Mutating a helical minibinder against an LprI-like protein

The starting design is an 87-residue minibinder with four helices, modelled with its third helix lying along the target, a lysozyme inhibitor LprI-like N-terminal domain-containing protein from Sphingomonadales. The structures and binding effects described here may be plausible, but all are computed and none is measured.

Target sequence: MIALVAMLVMSEPTPFWQKRSLELSETEASAWLAANYPDCEGPKPDDVRPYTVCLSETDFERAEAEMQREWVLTLARVRASEGSTGERSIQSKQRHWVVQRDRKCENFAKDFVVTYQGRKYMDCLAEMTTERTALLKSVAR

Starting binder: MSEEYRKKVRELAEILGRILSAAGKSEEFVERFAEELDKQLDDFSEKYLPFFAEDLLAALLAFAPKMSEEEILEYARAYVEAMKKNA

Backbone model:
Amino acid sequence: MIALVAMLVMSEPTPFWQKRSLELSETEASAWLAANYPDCEGPKPDDVRPYTVCLSETDFERAEAEMQREWVLTLARVRASEGSTGERSIQSKQRHWVVQRDRKCENFAKDFVVTYQGRKYMDCLAEMTTERTALLKSVAR
Amino acid sequence: MSEEYRKKVRELAEILGRILSAAGKSEEFVERFAEELDKQLDDFSEKYLPFFAEDLLAALLAFAPKMSEEEILEYARAYVEAMKKNA
């Protein structure tokens, strides 16, 4: 099933909910989505926000929260090793990175059809934010 | 509708059929759903197919076990109609 779905539907960046759910059998994927996305409501005929928008929005919110948790630790390590000068330097770099992330993802999303742009924007944000968190974990070690 | 588009629609119907079967839907319903999908996508834009497929796959994976056969058909029809209006 994964190979058929990947050929048909998967576009980069592939969101976490999609990668994880497609690694599972249909029954396991159903249970996993329900457990991990309990606040995402099912299909509604008059809802213009598709279920996948909720999934990708949730993935981004979680990636952002995880980055913020790591950011606190990273700041503490930088302050301990490089003092206030190092702390101000990495704060400036992080602010610049956020601006660049948002701009890059806006530009990326514009290449999609209008109804898909919002989700692809959030998928891009989530992927870049996850990558940034991994990078921050290595700072001042 | 191009031959490549028709092939993709058939592949989508096959994948969704497996999801519906795993959700306990009858083989007769799976065939009905595939026919309805083909009908609804006959005049649908090829550029929207991956987008429609991703959404329908995820929604049916999560909710088909809890949906009636009629609810599943109504969802697919309403979603295609909404996509056509926003295209």

On that third helix, the binder's Glu54 forms a salt bridge with the target's Arg119, Asp55 hydrogen bonds to the target's Tyr51 and Thr52, and Phe63 rests between the target's Tyr51 and its loop from Glu41 to Pro43. The first and fourth helices add contacts on the flanks. Each variant is built from the baseline, meaning the best design so far, and compared with it.

Does E11R/K47M/F63Y hold the target more firmly than the baseline? No, much less firmly, by prediction. The binder's Arg11 reaches the target's Met7, while Met47 gives up the contact lysine had with the target's Val113. Tyr63 keeps phenylalanine's neighbors and adds hydrogen bonds to the target backbone at Cys40 and Gly42. New bonds evidently do not guarantee a better design.

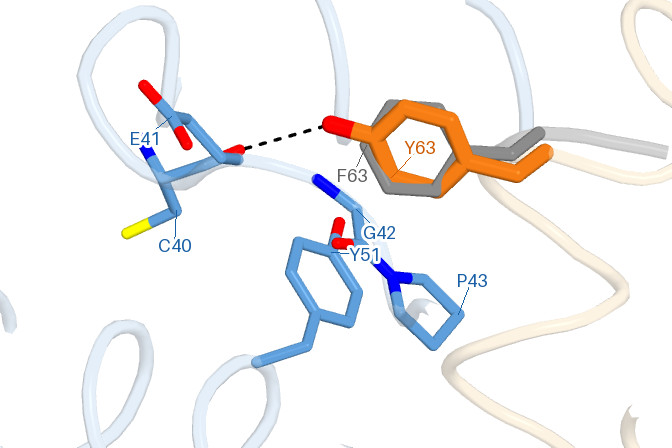
F63Y near the target's Cys40, Gly42 and Tyr51, with the old side chain gray, the new one orange and target residues blue. These views use one predicted model apiece and draw its polar contacts as dashes; some don't hold up in repeat predictions, and the text doesn't count them.

Up, down or flat: what does I19H do to predicted binding? Down, sharply. The binder's Ile19, on the first helix, only grazes the target's Glu26, and with histidine the complex cannot be modelled reliably. So light a contact does not explain the drop, though a polar ring might disturb the binder's own packing.

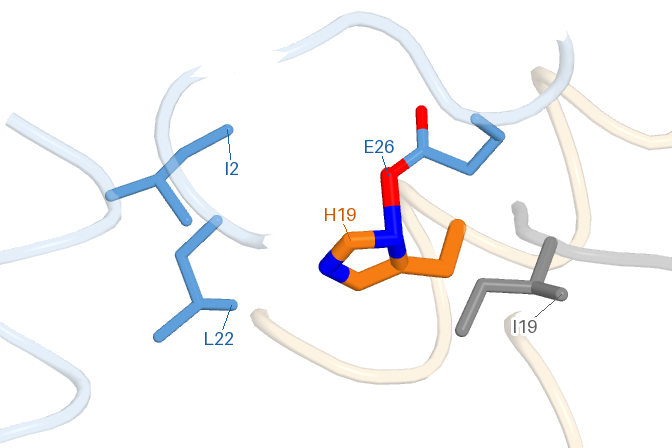
I19H with the target's Ile2, Leu22 and Glu26.

Which way does K8Y/E54V/F63N push affinity? Far down, in the prediction, and no convincing placement emerges. The binder's Lys8 lies against the target's Leu8 in the baseline, but the other mutations look more consequential. Valine cannot reproduce Glu54's salt bridge, and asparagine lacks Phe63's broad ring. Either could matter.

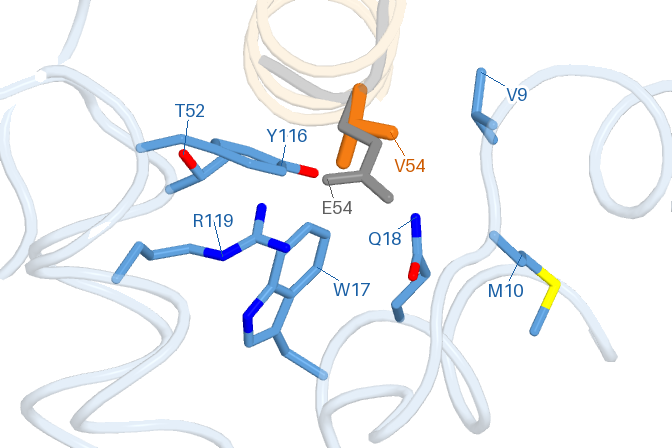
E54V, laid onto the earlier design's pose, with the target's Val9, Tyr116 and Arg119.

Is F63Y on its own a better binder than the baseline? No, it is predicted to be a much poorer one, with an uncertain position on the target. One added hydroxyl is therefore enough to hurt. Perhaps the site between the target's Pro43 and Tyr51 favors a wholly nonpolar ring, and the hydrogen bonds tyrosine made earlier cannot repay the cost of accommodating it.

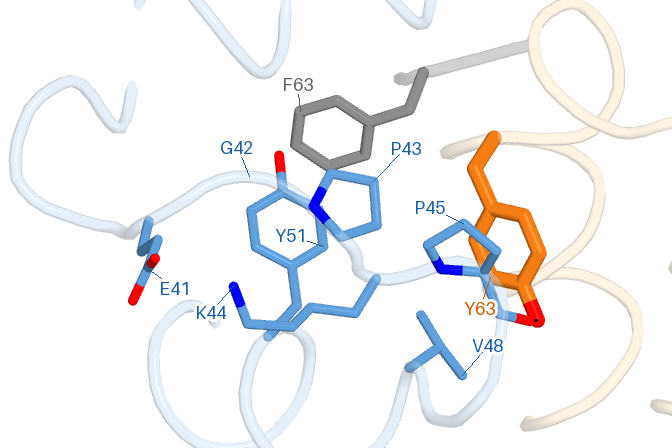
F63Y with the target's Glu41, Gly42, Pro43 and Tyr51.

If K8H/A53G were built, would it beat the baseline? Probably not; it is expected to fall short. The binder's Lys8 and Ala53 touch the target's Leu8 and Val9 respectively, and neither replacement keeps a consistent contact. That suggests this small greasy patch is worth covering, although glycine may also loosen the third helix.

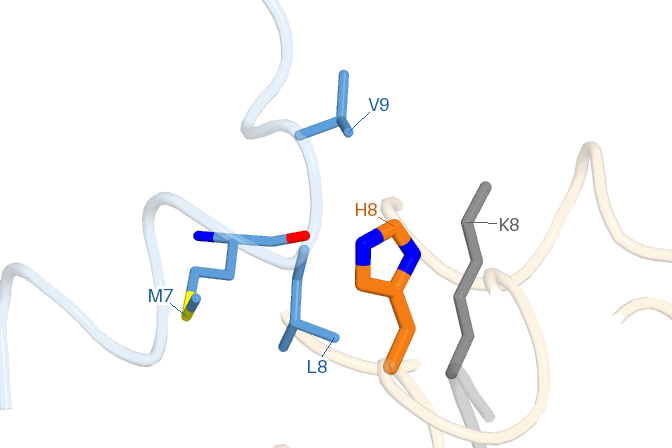
K8H with the target's Met7, Leu8 and Val9.

Is Y48F/F51Q/E54L likely to harm binding? Yes, the predicted harm is large, and the binder finds no dependable fit. In the baseline, its Tyr48 touches the target's Val113 and its Phe51 the target's Tyr116. Leucine at 54 also removes the negative charge facing the target's Arg119, a plausible cause that cannot be separated from the other two.

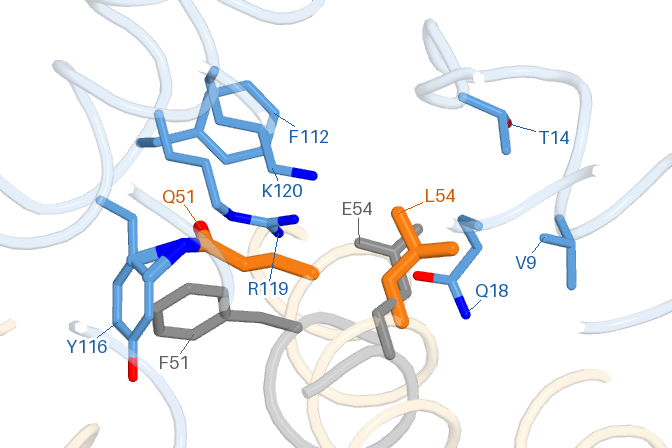
E54L and F51Q with the target's Tyr116, Arg119 and Lys120.

Does K47W/A62Q grip the target more firmly? No, the modelled grip is weaker, and the binder sits differently. Its position 47 moves from the target's Val113 to the helix spanning Glu26 to Leu33. Its position 62 leaves the target's Leu33 and Tyr51 to hydrogen bond with the backbone of Asp111 and Phe112. The two roughly trade ends, so these contacts say little about either residue in the original arrangement.

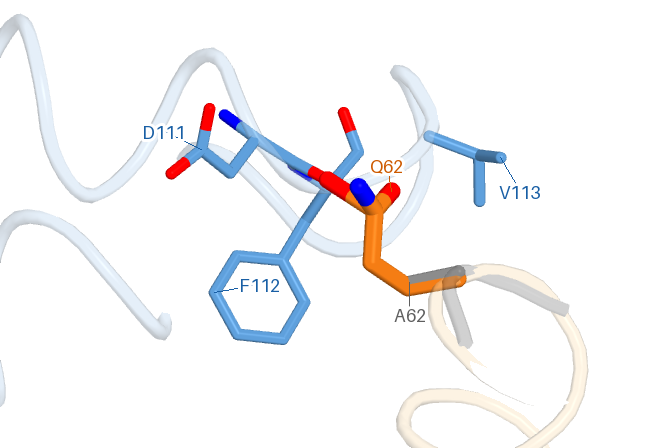
A62Q, with the old binder laid onto the new pose, beside the target's Asp111, Phe112 and Val113.

Does A78Y send predicted binding up, down or nowhere? Down, a long way. The binder's Ala78, on the fourth helix, fits against the target's Pro45, whereas tyrosine meets Asp46. Elsewhere, the binder's Asp55 picks up the target's Tyr116 and its Lys47 loses Val113. The ring may be too bulky beside this loop, nudging the whole binder.

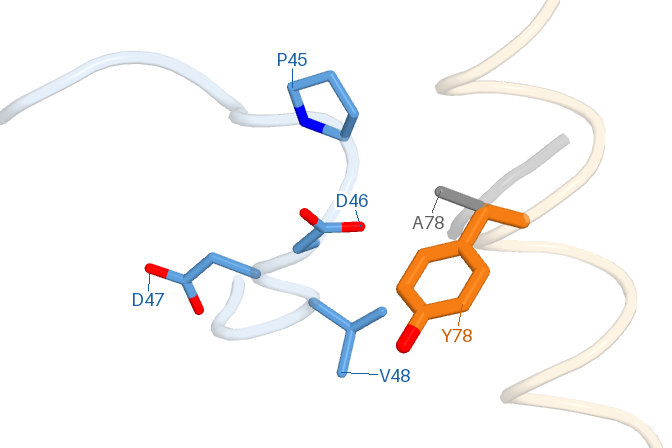
A78Y with the target's Pro45, Asp46 and Val48.

Does P50Y/E54F/M83L raise or lower affinity? It lowers the predicted affinity greatly, leaving no trustworthy model of the complex. The binder's Pro50 and Met83 only brush the target in the baseline. Phenylalanine at 54 can supply neither the salt bridge to the target's Arg119 nor the side-chain hydrogen bond to Tyr116, though replacing a proline could also reshape the helix.

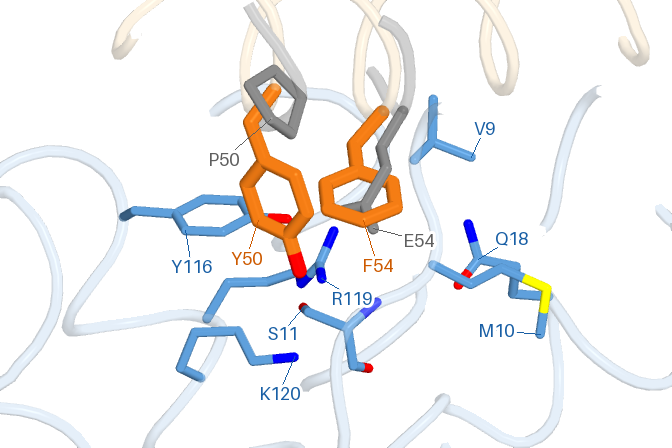
E54F and P50Y, laid onto the earlier design's pose, with the target's Val9, Tyr116 and Arg119.

Is the Y48I version a better binder? No, the two are predicted to be on par, so the baseline stays. Isoleucine touches the target's Val113 as tyrosine does, and the binder's Met83 settles against the target's Thr115. Nonpolar contact seems sufficient at 48, with no need for a ring or hydroxyl.

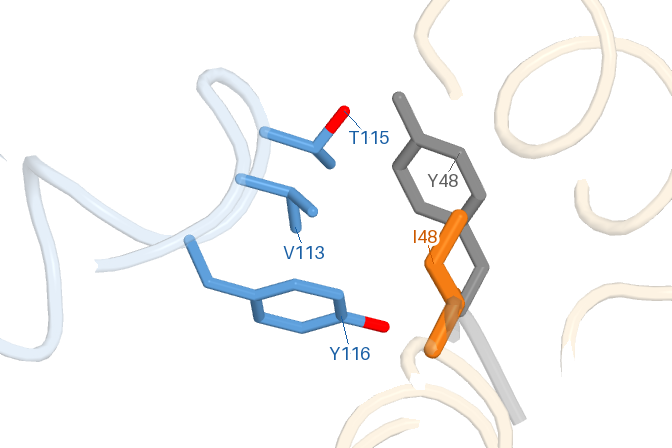
Y48I with the target's Val113, Thr115 and Tyr116.

Would E11K/Y48W/L61M outdo the baseline? Probably not; it is expected to fall far short, and its placement is unresolved. The mutations reverse a charge near the target's Leu8, enlarge the ring at Val113, and replace the leucine that lies against the target's Glu26 and Ala29. The contacts cannot tell us which matters most.

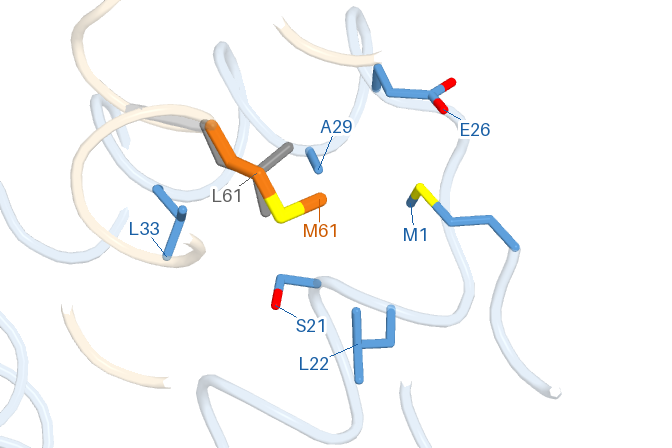
L61M, laid onto the earlier design's pose, with the target's Glu26, Ala29 and Leu33.

Is F33L/D38F/A62R likely to be harmful? No, it is predicted to help, and it becomes the baseline. The binder's Arg62 keeps alanine's contacts with the target's Leu33 and Tyr51, extends to Ala34, and gains a backbone hydrogen bond with Ser30. Its long carbon stem plausibly covers more nonpolar surface. The binder's positions 33 and 38, on the second helix, stay essentially off the target but might alter the fold, so the credit belongs to the trio.

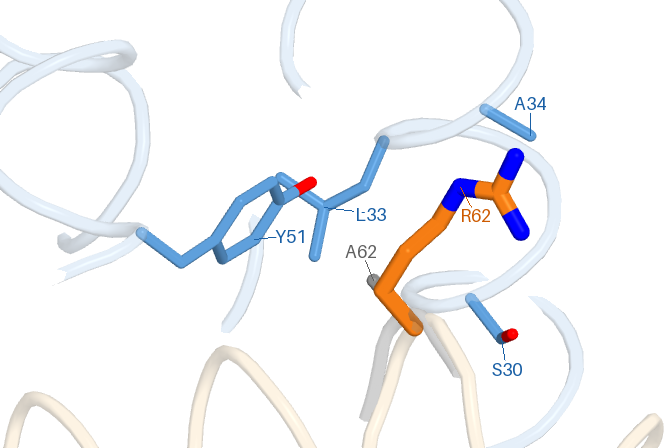
A62R with the target's Ser30, Leu33, Ala34 and Tyr51.

Does E54Q/F63S/Y79L bind more firmly than this new baseline? No, far less firmly in the prediction, with no settled arrangement. Glutamine keeps the size of the binder's Glu54 but lacks the charge for the target's Arg119. Serine removes the ring beside the target's Tyr51, and Leu79 replaces a tyrosine that only skims the surface. The first two are the likelier suspects.

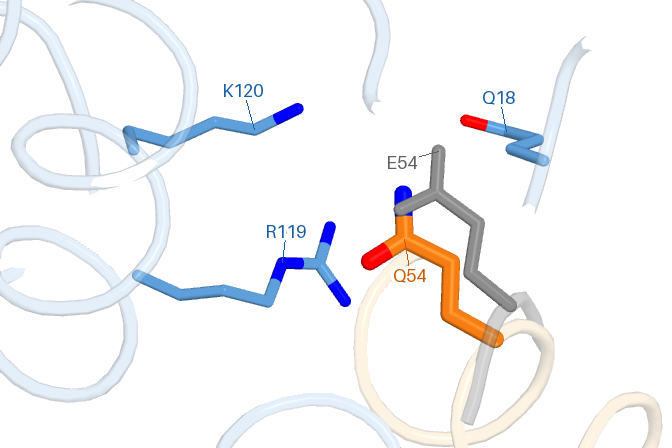
E54Q, laid onto the earlier design's pose, with the target's Gln18, Arg119 and Lys120.

Up, down or flat for I19R/F52M/D55N? Predicted binding goes steeply down, and the docking becomes unreliable. The binder's Ile19 and Phe52 have only glancing target contacts, while Asp55 hydrogen bonds to the target's Thr52. Asparagine may be a poorer acceptor there, but the variant also puts another polar residue at 19, where histidine alone was costly.

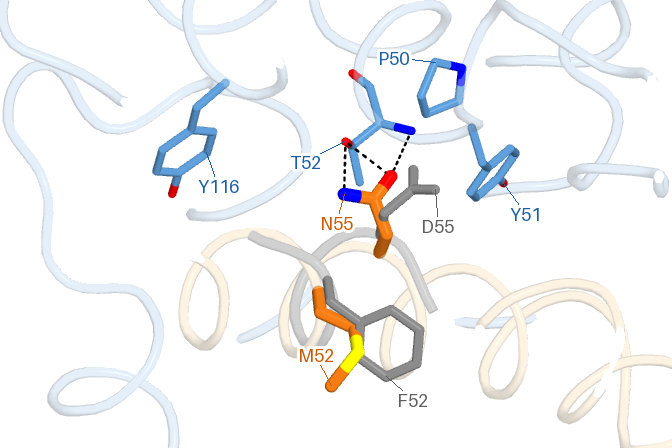
D55N and F52M with the target's Pro50, Tyr51, Thr52 and Tyr116.

Which direction does L57R move affinity? Up, by prediction, and the mutation is carried forward. The binder's Leu57 has no lasting target contact, whereas arginine lies against the target's Leu22 and hydrogen bonds to Ser21, including its backbone. Length and a hydrogen-donating tip seem to put an idle position to work. The binder's Glu54 also gains a hydrogen bond to the target's Ser11.

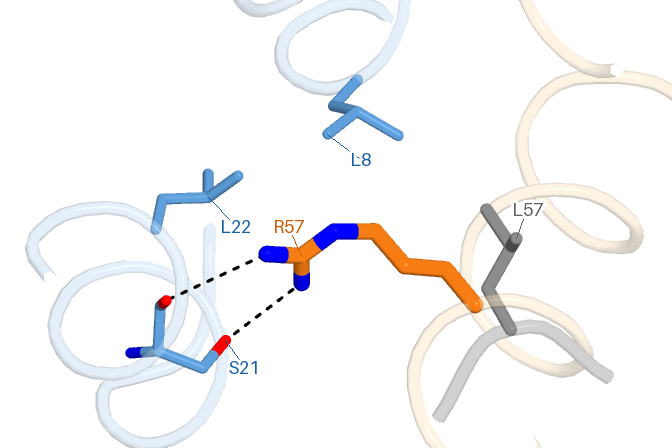
L57R with the target's Leu8, Ser21 and Leu22.

Is F51E/D55E a better binder than the baseline? Yes, it is predicted to be, and it takes over. The binder's Glu51 gives up phenylalanine's contacts with the target's Phe112 and Lys120, but stays against Tyr116 and hydrogen bonds to Thr115. In the outgoing baseline, the binder's Asp55 leans toward the target's Tyr116 and Arg119. The longer Glu55 instead bonds to the backbone of the target's Tyr51 and Thr52, keeping its bond to the Thr52 side chain.

Meanwhile, the binder's Glu54 swaps its hydrogen bond with the target's Ser11 for bonds to Gln18 and Tyr116. The pair appears to arrange the polar network more favorably, though neither mutation is tested alone.

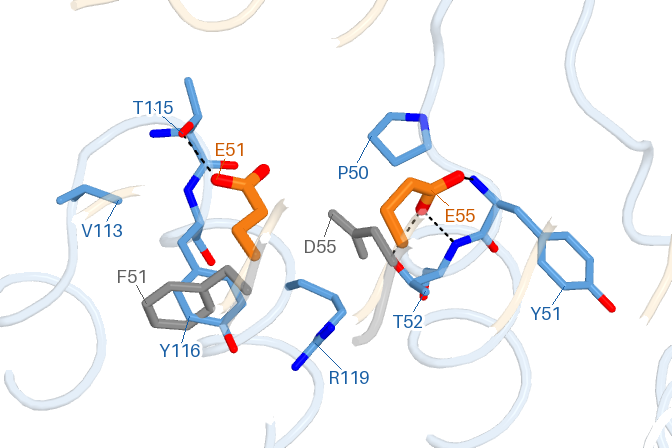
D55E and F51E with the target's Tyr51, Thr52, Thr115 and Tyr116.

If built, would K47R/A59F/M83Y beat the baseline? Probably not; it is expected to bind less well. The binder's Arg47 trades the target's Val113 for the backbone of Asp111, Phe59 adds the target's Gly42 to alanine's contacts, and Tyr83 meets Tyr116. But the binder's Glu51 loses the target's Thr115, and Glu54 its bond to Gln18. The added bulk may pull the polar network out of alignment.

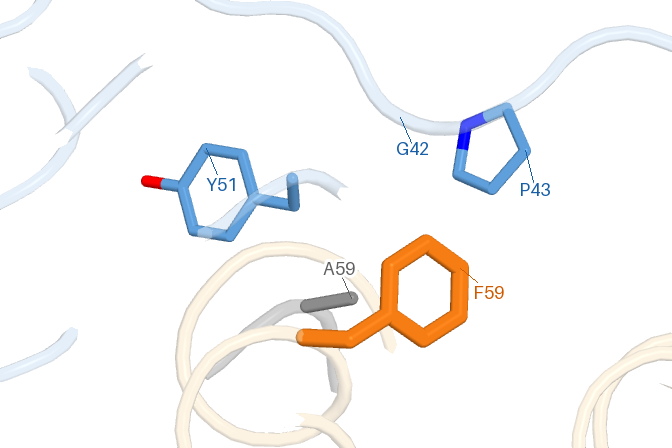
A59F with the target's Gly42, Pro43 and Tyr51.

Is Y48F/E54N/R57Y likely to hurt binding? Yes, badly, according to the prediction. The binder's Phe48 still touches the target's Val113, but Tyr57 loses arginine's hold on Ser21 and Leu22. Asn54 bonds to the target's Gln18 and the backbone of Val9 while dropping Tyr116 and Arg119. The binder's Glu51 takes over that salt bridge and leaves the target's Thr115, apparently too little compensation.

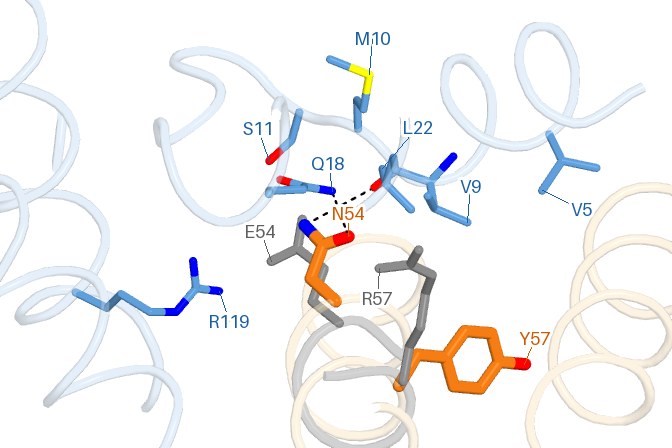
E54N and R57Y with the target's Val9, Gln18, Leu22 and Arg119.

The best design overall carries F33L/D38F/F51E/D55E/L57R/A62R. It is predicted to bind far better than the start, and its interface is modelled with confidence.

Final binder: MSEEYRKKVRELAEILGRILSAAGKSEEFVERLAEELFKQLDDFSEKYLPEFAEELRAALLRFAPKMSEEEILEYARAYVEAMKKNA

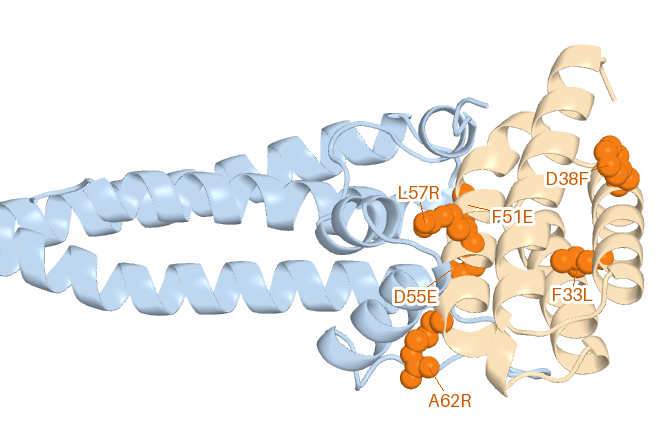
The whole final complex, with the target pale blue, the binder pale orange and side chains that differ from the start as orange spheres.

For this target, the predictions favor a third helix that is acidic at one end and nonpolar where it meets the target's Pro43 and Tyr51. They favor glutamates at binder position 51 for the target's Thr115, at 54 for Arg119, Tyr116 and Gln18, and at 55 for Thr52 and the neighboring backbone. Every replacement of Glu54 fares much worse, although always alongside other mutations. Arginine at binder position 57, reaching the target's Ser21 and Leu22, is the one gain isolated to a single mutation, while arginine at 62 helps as part of a trio.

Around the target's Tyr51 and adjoining loop, the preferred binder has phenylalanine at 63 and small alanines at 58, 59 and 78. Its Leu61 lies along the target's helix at Ala29, and its Lys47 and Tyr48 cover Val113, with isoleucine serving equally at 48. The predictions argue against a polar group at binder positions 19 or 63, a large ring at 78, loss of the charge at 54, and added bulk that wins local contacts while disturbing the glutamates' hydrogen bonds.